Student: The target is a bacterial CoA-binding domain-containing protein: MIKKENRIVVLGASANPERYSNQAVARLMEKGYDVIPVNPGRPIVHGLPCLAALSDIRDPVDTVTLYVNPEISNKAAEALCALQPRRVIFNPGSENKELEIKLIKQGINTVTACTLVMLRTGQF

The starting nanobody, numbered sequentially along its chain, is: QVQLVESGGGLVQPGGSLRLSCAASGFTFSDYDMNWVRQPPGKGLEWVSAILHNGKYKYYADSVEGRFTIIRDNDKKMVYLQMTSLKTEDTAVYYCARVRPGDFWDIDTTYDPEGQGTQVTVSS

Predicted structure:
Amino acid sequence: MIKKENRIVVLGASANPERYSNQAVARLMEKGYDVIPVNPGRPIVHGLPCLAALSDIRDPVDTVTLYVNPEISNKAAEALCALQPRRVIFNPGSENKELEIKLIKQGINTVTACTLVMLRTGQF
Amino acid sequence: QVQLVESGGGLVQPGGSLRLSCAASGFTFSDYDMNWVRQPPGKGLEWVSAILHNGKYKYYADSVEGRFTIIRDNDKKMVYLQMTSLKTEDTAVYYCARVRPGDFWDIDTTYDPEGQGTQVTVSS
Repeated sequence: MIKKENRIVVLGASANPERYSNQAVARLMEKGYDVIPVNPGRPIVHGLPCLAALSDIRDPVDTVTLYVNPEISNKAAEALCALQPRRVIFNPGSENKELEIKLIKQGINTVTACTLVMLRTGQF
Repeated sequence: QVQLVESGGGLVQPGGSLRLSCAASGFTFSDYDMNWVRQPPGKGLEWVSAILHNGKYKYYADSVEGRFTIIRDNDKKMVYLQMTSLKTEDTAVYYCARVRPGDFWDIDTTYDPEGQGTQVTVSS
């Protein structure tokens, strides 16, 4: 049984194992989360179906962790607001103050932190 | 041996148009997402546009959206950048860059030039 609190979106999930977003998908799976990778460039990441856009998600999501640059995350702002996750995590390099302000106005919590570090330290 | 050869730059007045070309060889062109990046005078590289390997998705930096169009021809192994309504701030050396599928918007992706680039100068 998969519950909302366990459903985690990785926006910018890469199929390249050297990328932090790829490692994040693997680590979230190891920790027992239900992971939704989102990347229009790949159909599969770590054996999981990879969605082309946030708007393709039909189930409630607890967390969206961002691994995309601000130029791309700005384009996703409306979809993020519509999804209404409990929180959005800005990983190092993905910081986007304009998007953060929009999310807070919509009642969405924001966190600026490295998801991999949070997972290692039990802070996720 | 991977080669990316940019051409089509030149001197143009504000409001003018140019079409840049990128000829690719030495790799399976249809396996890669293709990008344009530029280096304005005295500044670092900035990302301009991407087109995914399947040709279905195109992305643009906010500063060029609506004015630039990226096009790929997998049969000819070519990428183009059609630029219109050019502004003085578009002055830069333009490079094409290949990125593995799905990595073009990853915060860890670098767009290191592989070719010599082509100079675009927009001045009255």

Tutor: All structures and binding effects here are computed estimates that only experiments could confirm.

Student: Would G102E in the nanobody be considered an affinity-maturing change?

Tutor: No, it is predicted to erode affinity, so the starting design remains our reference, the best so far. Binder Gly102 makes a backbone hydrogen bond to target Asn39. With glutamate there, the complex cannot be modelled reliably, so no new contacts can be offered as an explanation.

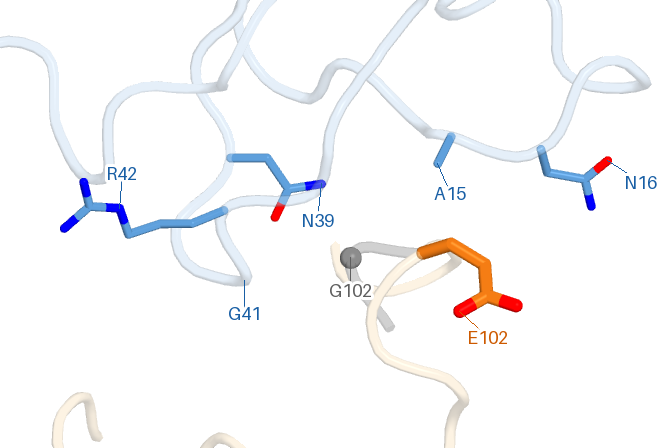
G102E near target Asn39, Gly41 and Arg42, with the old residue in gray, the new one in orange and target residues in blue. Each close-up shows one of several predicted models, with close polar atoms joined by dashes; the text goes by what most predictions agree on, which may be fewer bonds.

Student: D108E: keep or toss, binding-wise?

Tutor: Keep; predicted binding improves, and this variant becomes the reference. Binder Asp108 rests against target Arg19. Glutamate preserves that contact and also reaches target Tyr20, lying against it and hydrogen bonding to its backbone. The charge is unchanged, so the extra length probably makes the difference.

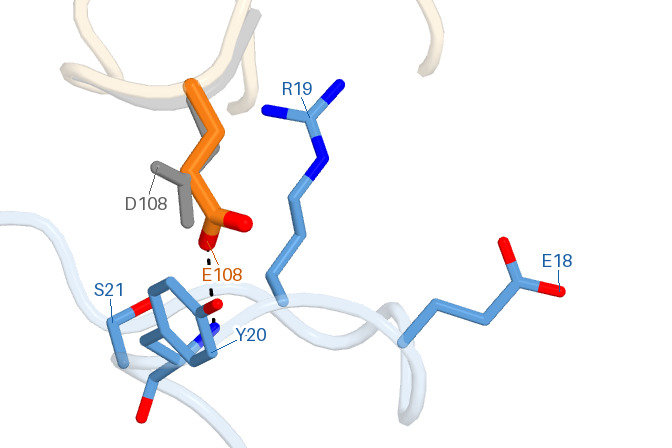
D108E beside target Glu18, Arg19, Tyr20 and Ser21.

Student: Is T109F an upgrade over the reference for binding?

Tutor: No, it is predicted to be a large downgrade. Binder Thr109 hydrogen bonds to target Arg19, whereas phenylalanine has no hydroxyl and only grazes it. Binder Tyr59 and Phe104 also lose contact with target Ile72, suggesting that the bulky ring disturbs the fit well beyond its own position.

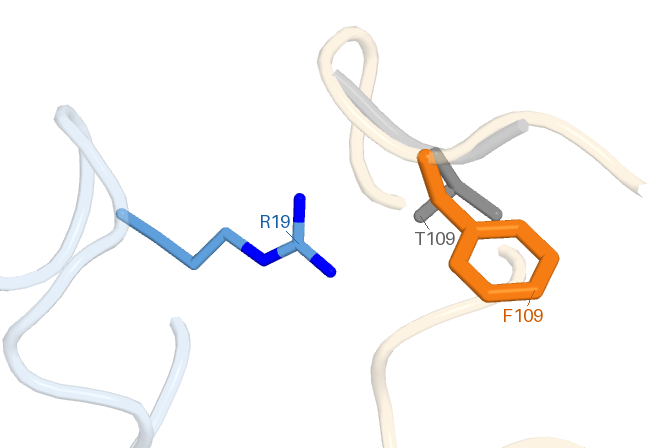
T109F beside target Arg19.

Student: What does D106E do to affinity for the target?

Tutor: It reduces the computed affinity. Binder Asp106 lies against target Arg19 and forms a salt bridge with it. Glutamate retains the bridge but shifts its packing to target Ser14, where it adds a hydrogen bond. The shorter acid may simply fit Arg19 better; an added hydrogen bond need not be a net gain.

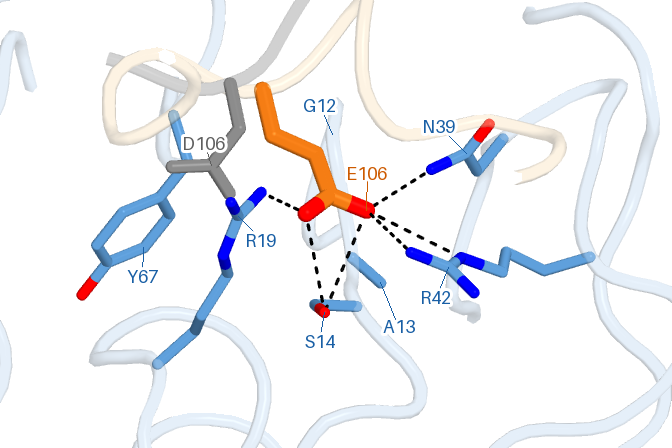
D106E among target Ser14, Arg19, Asn39 and Tyr67.

Student: Is the E108Q variant predicted to be the better binder here?

Tutor: Yes, predicted better, and it becomes the reference. Binder Gln108 keeps glutamate's contacts with target Arg19 and Tyr20, including the hydrogen bond to the latter's backbone. Elsewhere, binder Trp47 gains contact with target Ile72. The unchanged local contacts do not explain the gain, though a neutral amide may be easier than a charged acid to draw out of water.

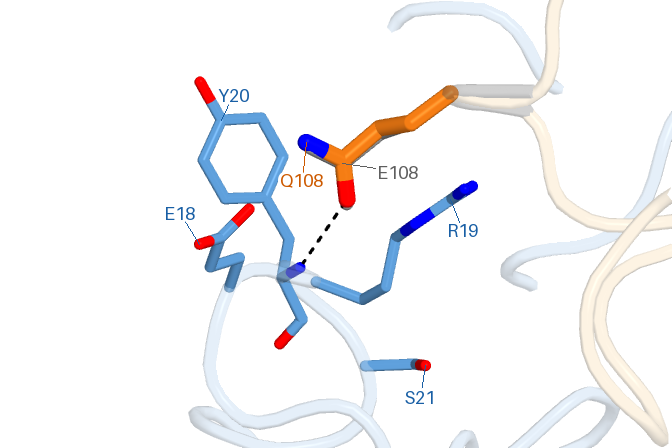
E108Q beside target Glu18, Arg19 and Tyr20.

Student: Does Q108G weaken or strengthen the binder's grip on the target?

Tutor: It greatly weakens the predicted grip, so Gln108 stays. Glycine makes a backbone hydrogen bond to target Arg19, but gives up the packing against target Arg19 and Tyr20 and the bond to the Tyr20 backbone. That supports the idea that this position needs a side chain with reach.

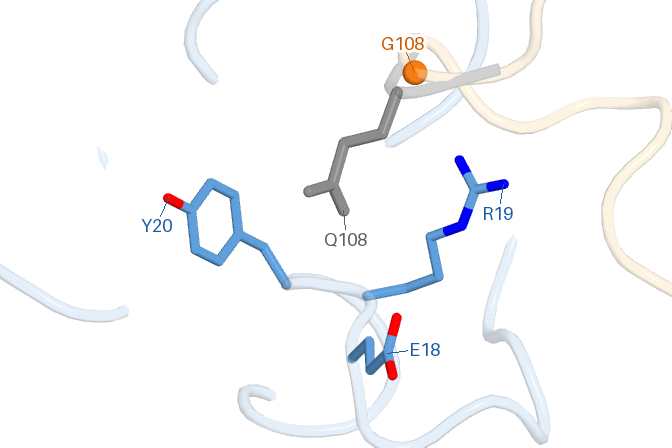
Q108G near target Glu18, Arg19 and Tyr20.

Student: Would I107S count as an affinity-maturing replacement?

Tutor: No, it is expected to erode affinity sharply. Binder Ile107 nestles against target Tyr67, Val68, Gly93 and Ser94, with a backbone-to-backbone hydrogen bond to Tyr67. Serine keeps the bond but packs only against Gly93. A small polar side chain apparently leaves too much of this patch uncovered.

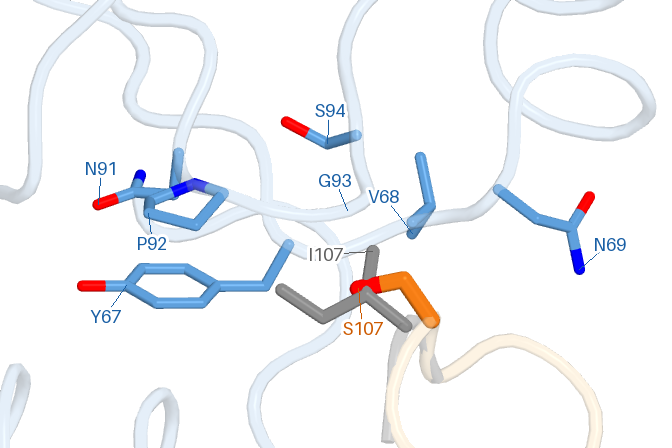
I107S among target Tyr67, Val68, Gly93 and Ser94.

Student: I107Y: keep or toss for binding?

Tutor: Toss; modelled binding worsens. Tyrosine retains the backbone bond and the contacts with target Tyr67, Gly93 and Ser94, but loses target Val68. It costs less than serine, plausibly because it covers more surface, yet a flat ring seems a poorer match than branched isoleucine.

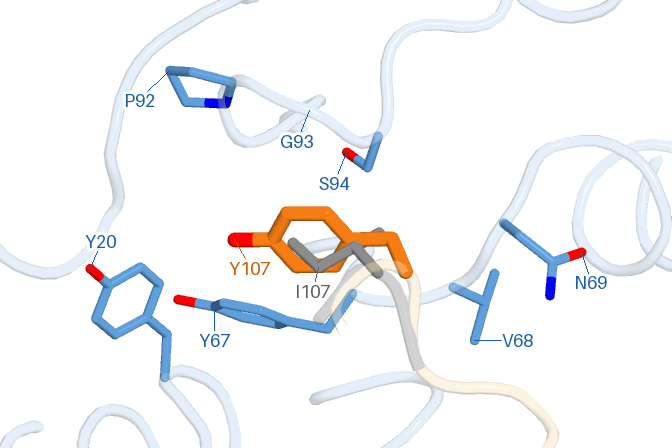
I107Y among target Tyr67, Val68, Gly93 and Ser94.

Student: Is Y59L a binding upgrade over the reference?

Tutor: No, it is a predicted downgrade. In the reference, binder Tyr59 only brushes target Pro40, while leucine settles against target Ile72 and Lys75. However, binder Leu52 shifts from target Pro40 to Gly41, and binder His53 loses its contact with that glycine. The local gain may be outweighed by the rearrangement next door.

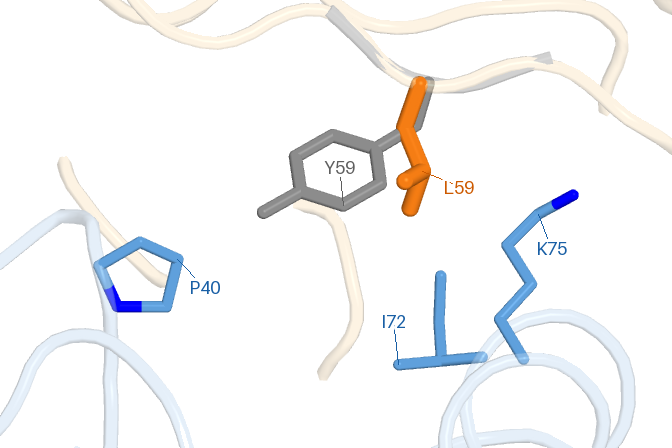
Y59L near target Pro40, Ile72 and Lys75.

Student: What does I107P do to affinity?

Tutor: It reduces predicted affinity, so Ile107 stays. Proline still touches target Tyr67, Val68 and Gly93, but loses target Ser94 and the backbone hydrogen bond with Tyr67. Proline has no backbone NH to donate and restricts the loop's shape, either of which could account for the missing bond.

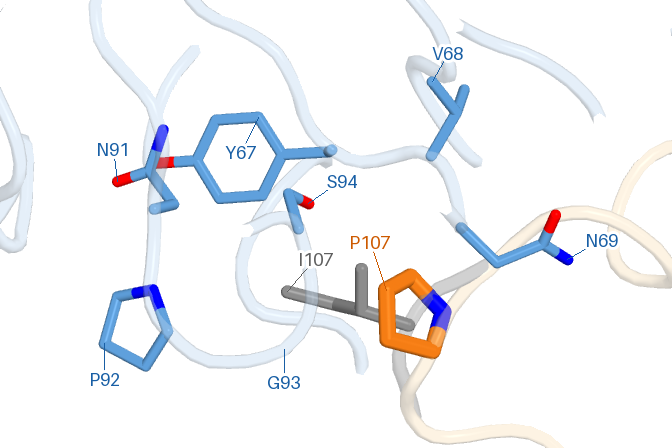
I107P near target Tyr67, Val68, Gly93 and Ser94.

Student: Is the T109S variant predicted to be the better binder?

Tutor: No, predicted worse. Serine hydrogen bonds to target Arg19 just as threonine does, although binder Trp47 loses contact with target Ile72. The local contacts leave the result unexplained. Threonine's methyl group may help hold the hydroxyl or the loop in a useful position.

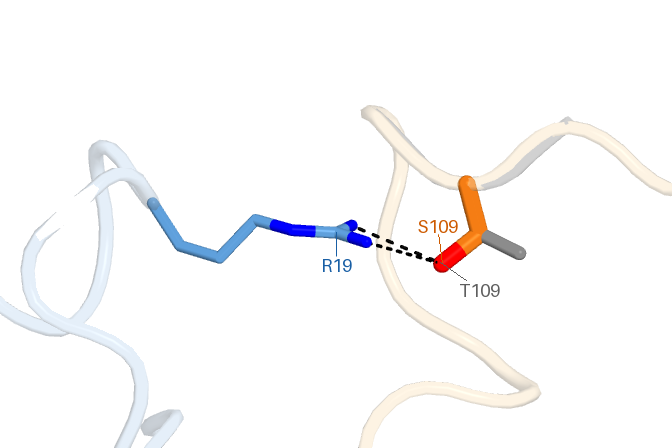
T109S beside target Arg19.

Student: Does W105M weaken or strengthen the grip on the target?

Tutor: Neither; the computed grip is essentially unchanged, and the reference keeps tryptophan. Binder Trp105 contacts target Gly12, Asn39, Pro40, Val68 and Ile72, and its backbone bonds to target Asn69. Methionine preserves all of these except the Asn39 contact. A long, flexible hydrophobic side chain can apparently fill much the same space.

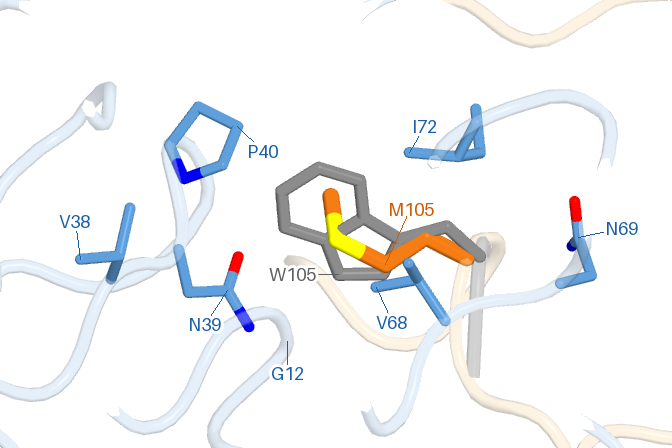
W105M among target Gly12, Asn39, Pro40, Val68, Asn69 and Ile72.

Student: Would F104M be considered affinity-maturing?

Tutor: No, it erodes predicted affinity severely. Binder Phe104 presses against target Ile72, whereas methionine loses that contact and merely skims target Asn69. Being hydrophobic is evidently not enough here, and the rigid ring probably supplies a shape that methionine cannot.

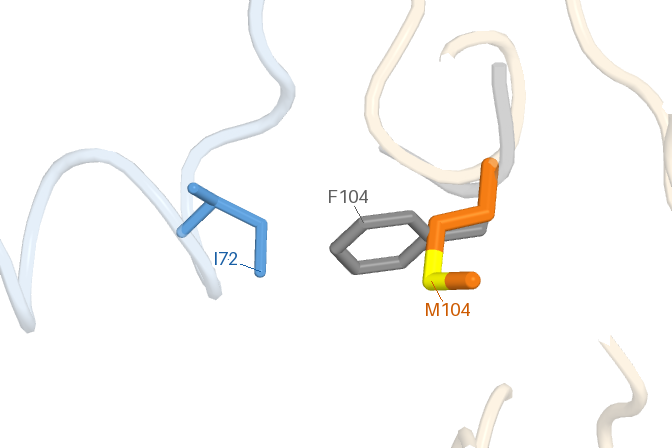
F104M beside target Ile72.

Student: G102Q: keep or toss, as far as binding goes?

Tutor: Toss; predicted binding is far worse. Glutamine touches target Asn39 and Arg42 and hydrogen bonds to Arg42, but glycine's backbone bond to Asn39 disappears. Taken with the glutamate result, this suggests that the binder loop needs glycine's small size or its unusual backbone freedom.

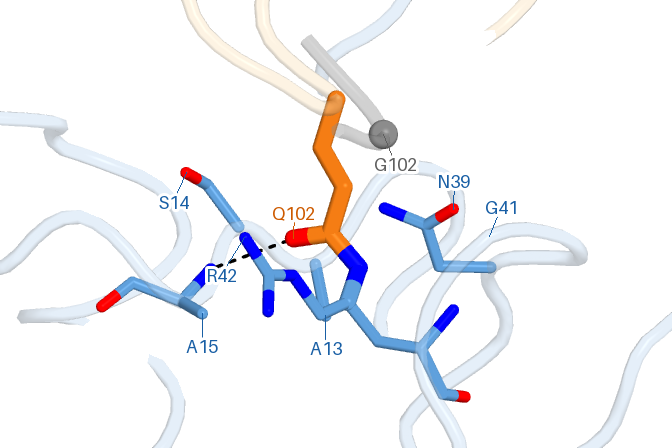
G102Q near target Asn39, Gly41 and Arg42.

Student: Is T109W an upgrade over the reference for binding?

Tutor: No, it is a steep downgrade in the predictions. No trustworthy bound arrangement emerges, so what replaces the hydrogen bond from binder Thr109 to target Arg19 is unknown. As with phenylalanine, a large ring without a hydroxyl seems ill suited to this position.

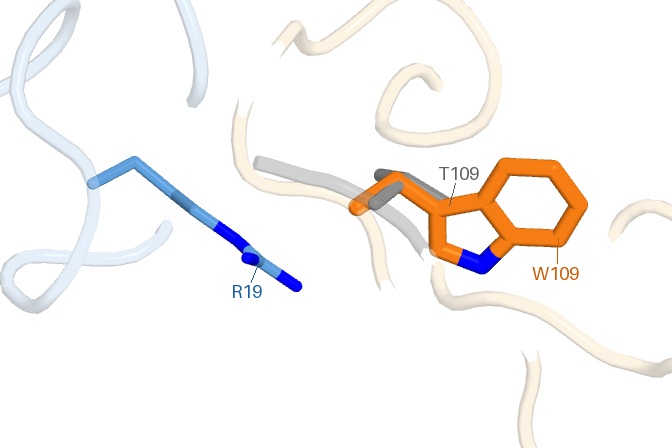
T109W beside target Arg19.

Student: What does G102P do to affinity for the target?

Tutor: It greatly reduces the expected affinity. The variant's placement on the target is too uncertain to tell whether the backbone bond to target Asn39 survives. Proline is the most conformationally restricted residue, so the result fits a need for glycine's flexibility.

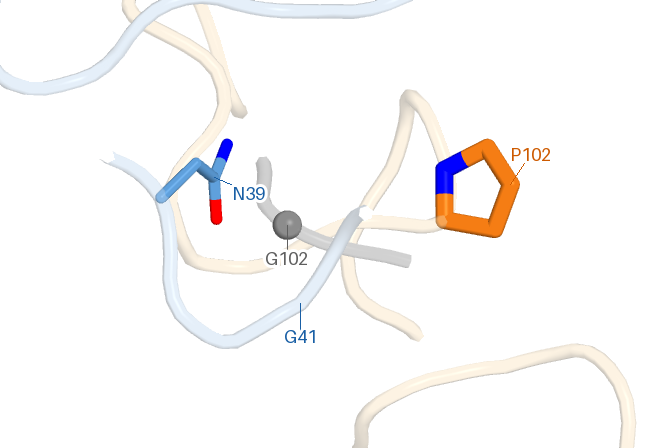
G102P laid onto the reference's pose, near target Asn39 and Gly41.

Student: Is the P101A variant predicted to be the better binder here?

Tutor: Yes, predicted better, and it becomes the reference. Binder Pro101 makes only glancing contact with target Gly41 and Arg42, while alanine forms a backbone hydrogen bond to Arg42. Removing the ring may let the backbone settle into bonding position. Binder Asp62 also no longer sits close to the like-charged target Glu71, which may help, though binder Asp106 loses its packing against target Arg19 while keeping the salt bridge.

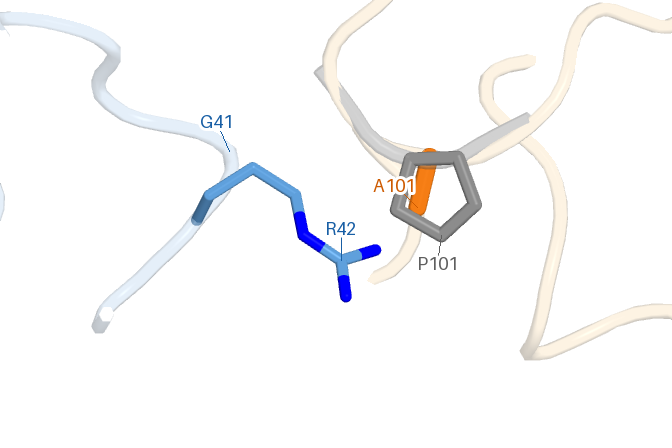
P101A beside target Gly41 and Arg42.

Student: Which design comes out best overall?

Tutor: The one carrying P101A/D108Q, which is predicted to bind far better than the start and has a confidently modelled interface: QVQLVESGGGLVQPGGSLRLSCAASGFTFSDYDMNWVRQPPGKGLEWVSAILHNGKYKYYADSVEGRFTIIRDNDKKMVYLQMTSLKTEDTAVYYCARVRAGDFWDIQTTYDPEGQGTQVTVSS

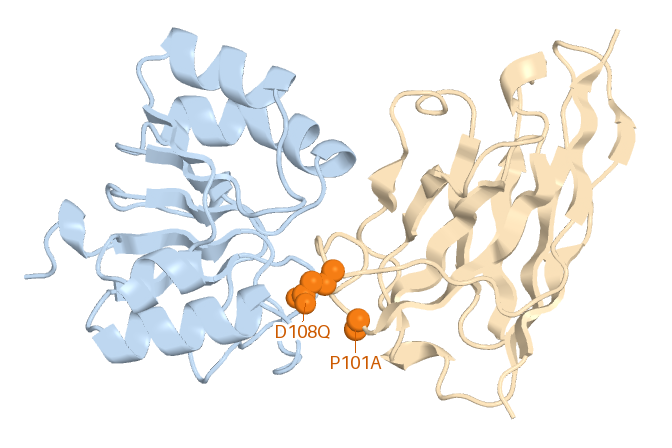
The whole final complex, with the target in pale blue, the binder in pale orange and the P101A/D108Q side chains as orange spheres.

Student: What does this target want from a binder?

Tutor: The predictions favor an interface carried mainly by binder residues 101 to 109. Its hydrophobic center is aromatic Phe104 against target Ile72, tryptophan or methionine at 105 against target Pro40, Val68 and Ile72, and branched Ile107 against target Tyr67, Val68, Gly93 and Ser94. Backbone hydrogen bonds secure this loop, with binder Ala101 and Gly102 bonding to target Arg42 and Asn39, respectively.

Around target Arg19, they favor polar side chains of particular sizes: aspartates at binder positions 103 and 106 for salt bridges, threonine at 109 for a hydrogen bond, and a long, neutral glutamine at 108 that also reaches target Tyr20. In support, binder Trp47 and Tyr59 meet target Ile72 in the final design, binder Leu52 and Tyr57 cover target Pro40, and binder Asp62 and Glu65 pair with target Lys75. Among those supporting positions only 59 is varied, with tyrosine preferred to leucine.

In the binder, the predictions argue against replacing Gly102, putting proline at 101 or 107, trading the Phe104 ring for methionine, lengthening Asp106, swapping Ile107 for serine or tyrosine, or removing the side chain at 108. At 109, they disfavor serine and, much more strongly, a bulky aromatic.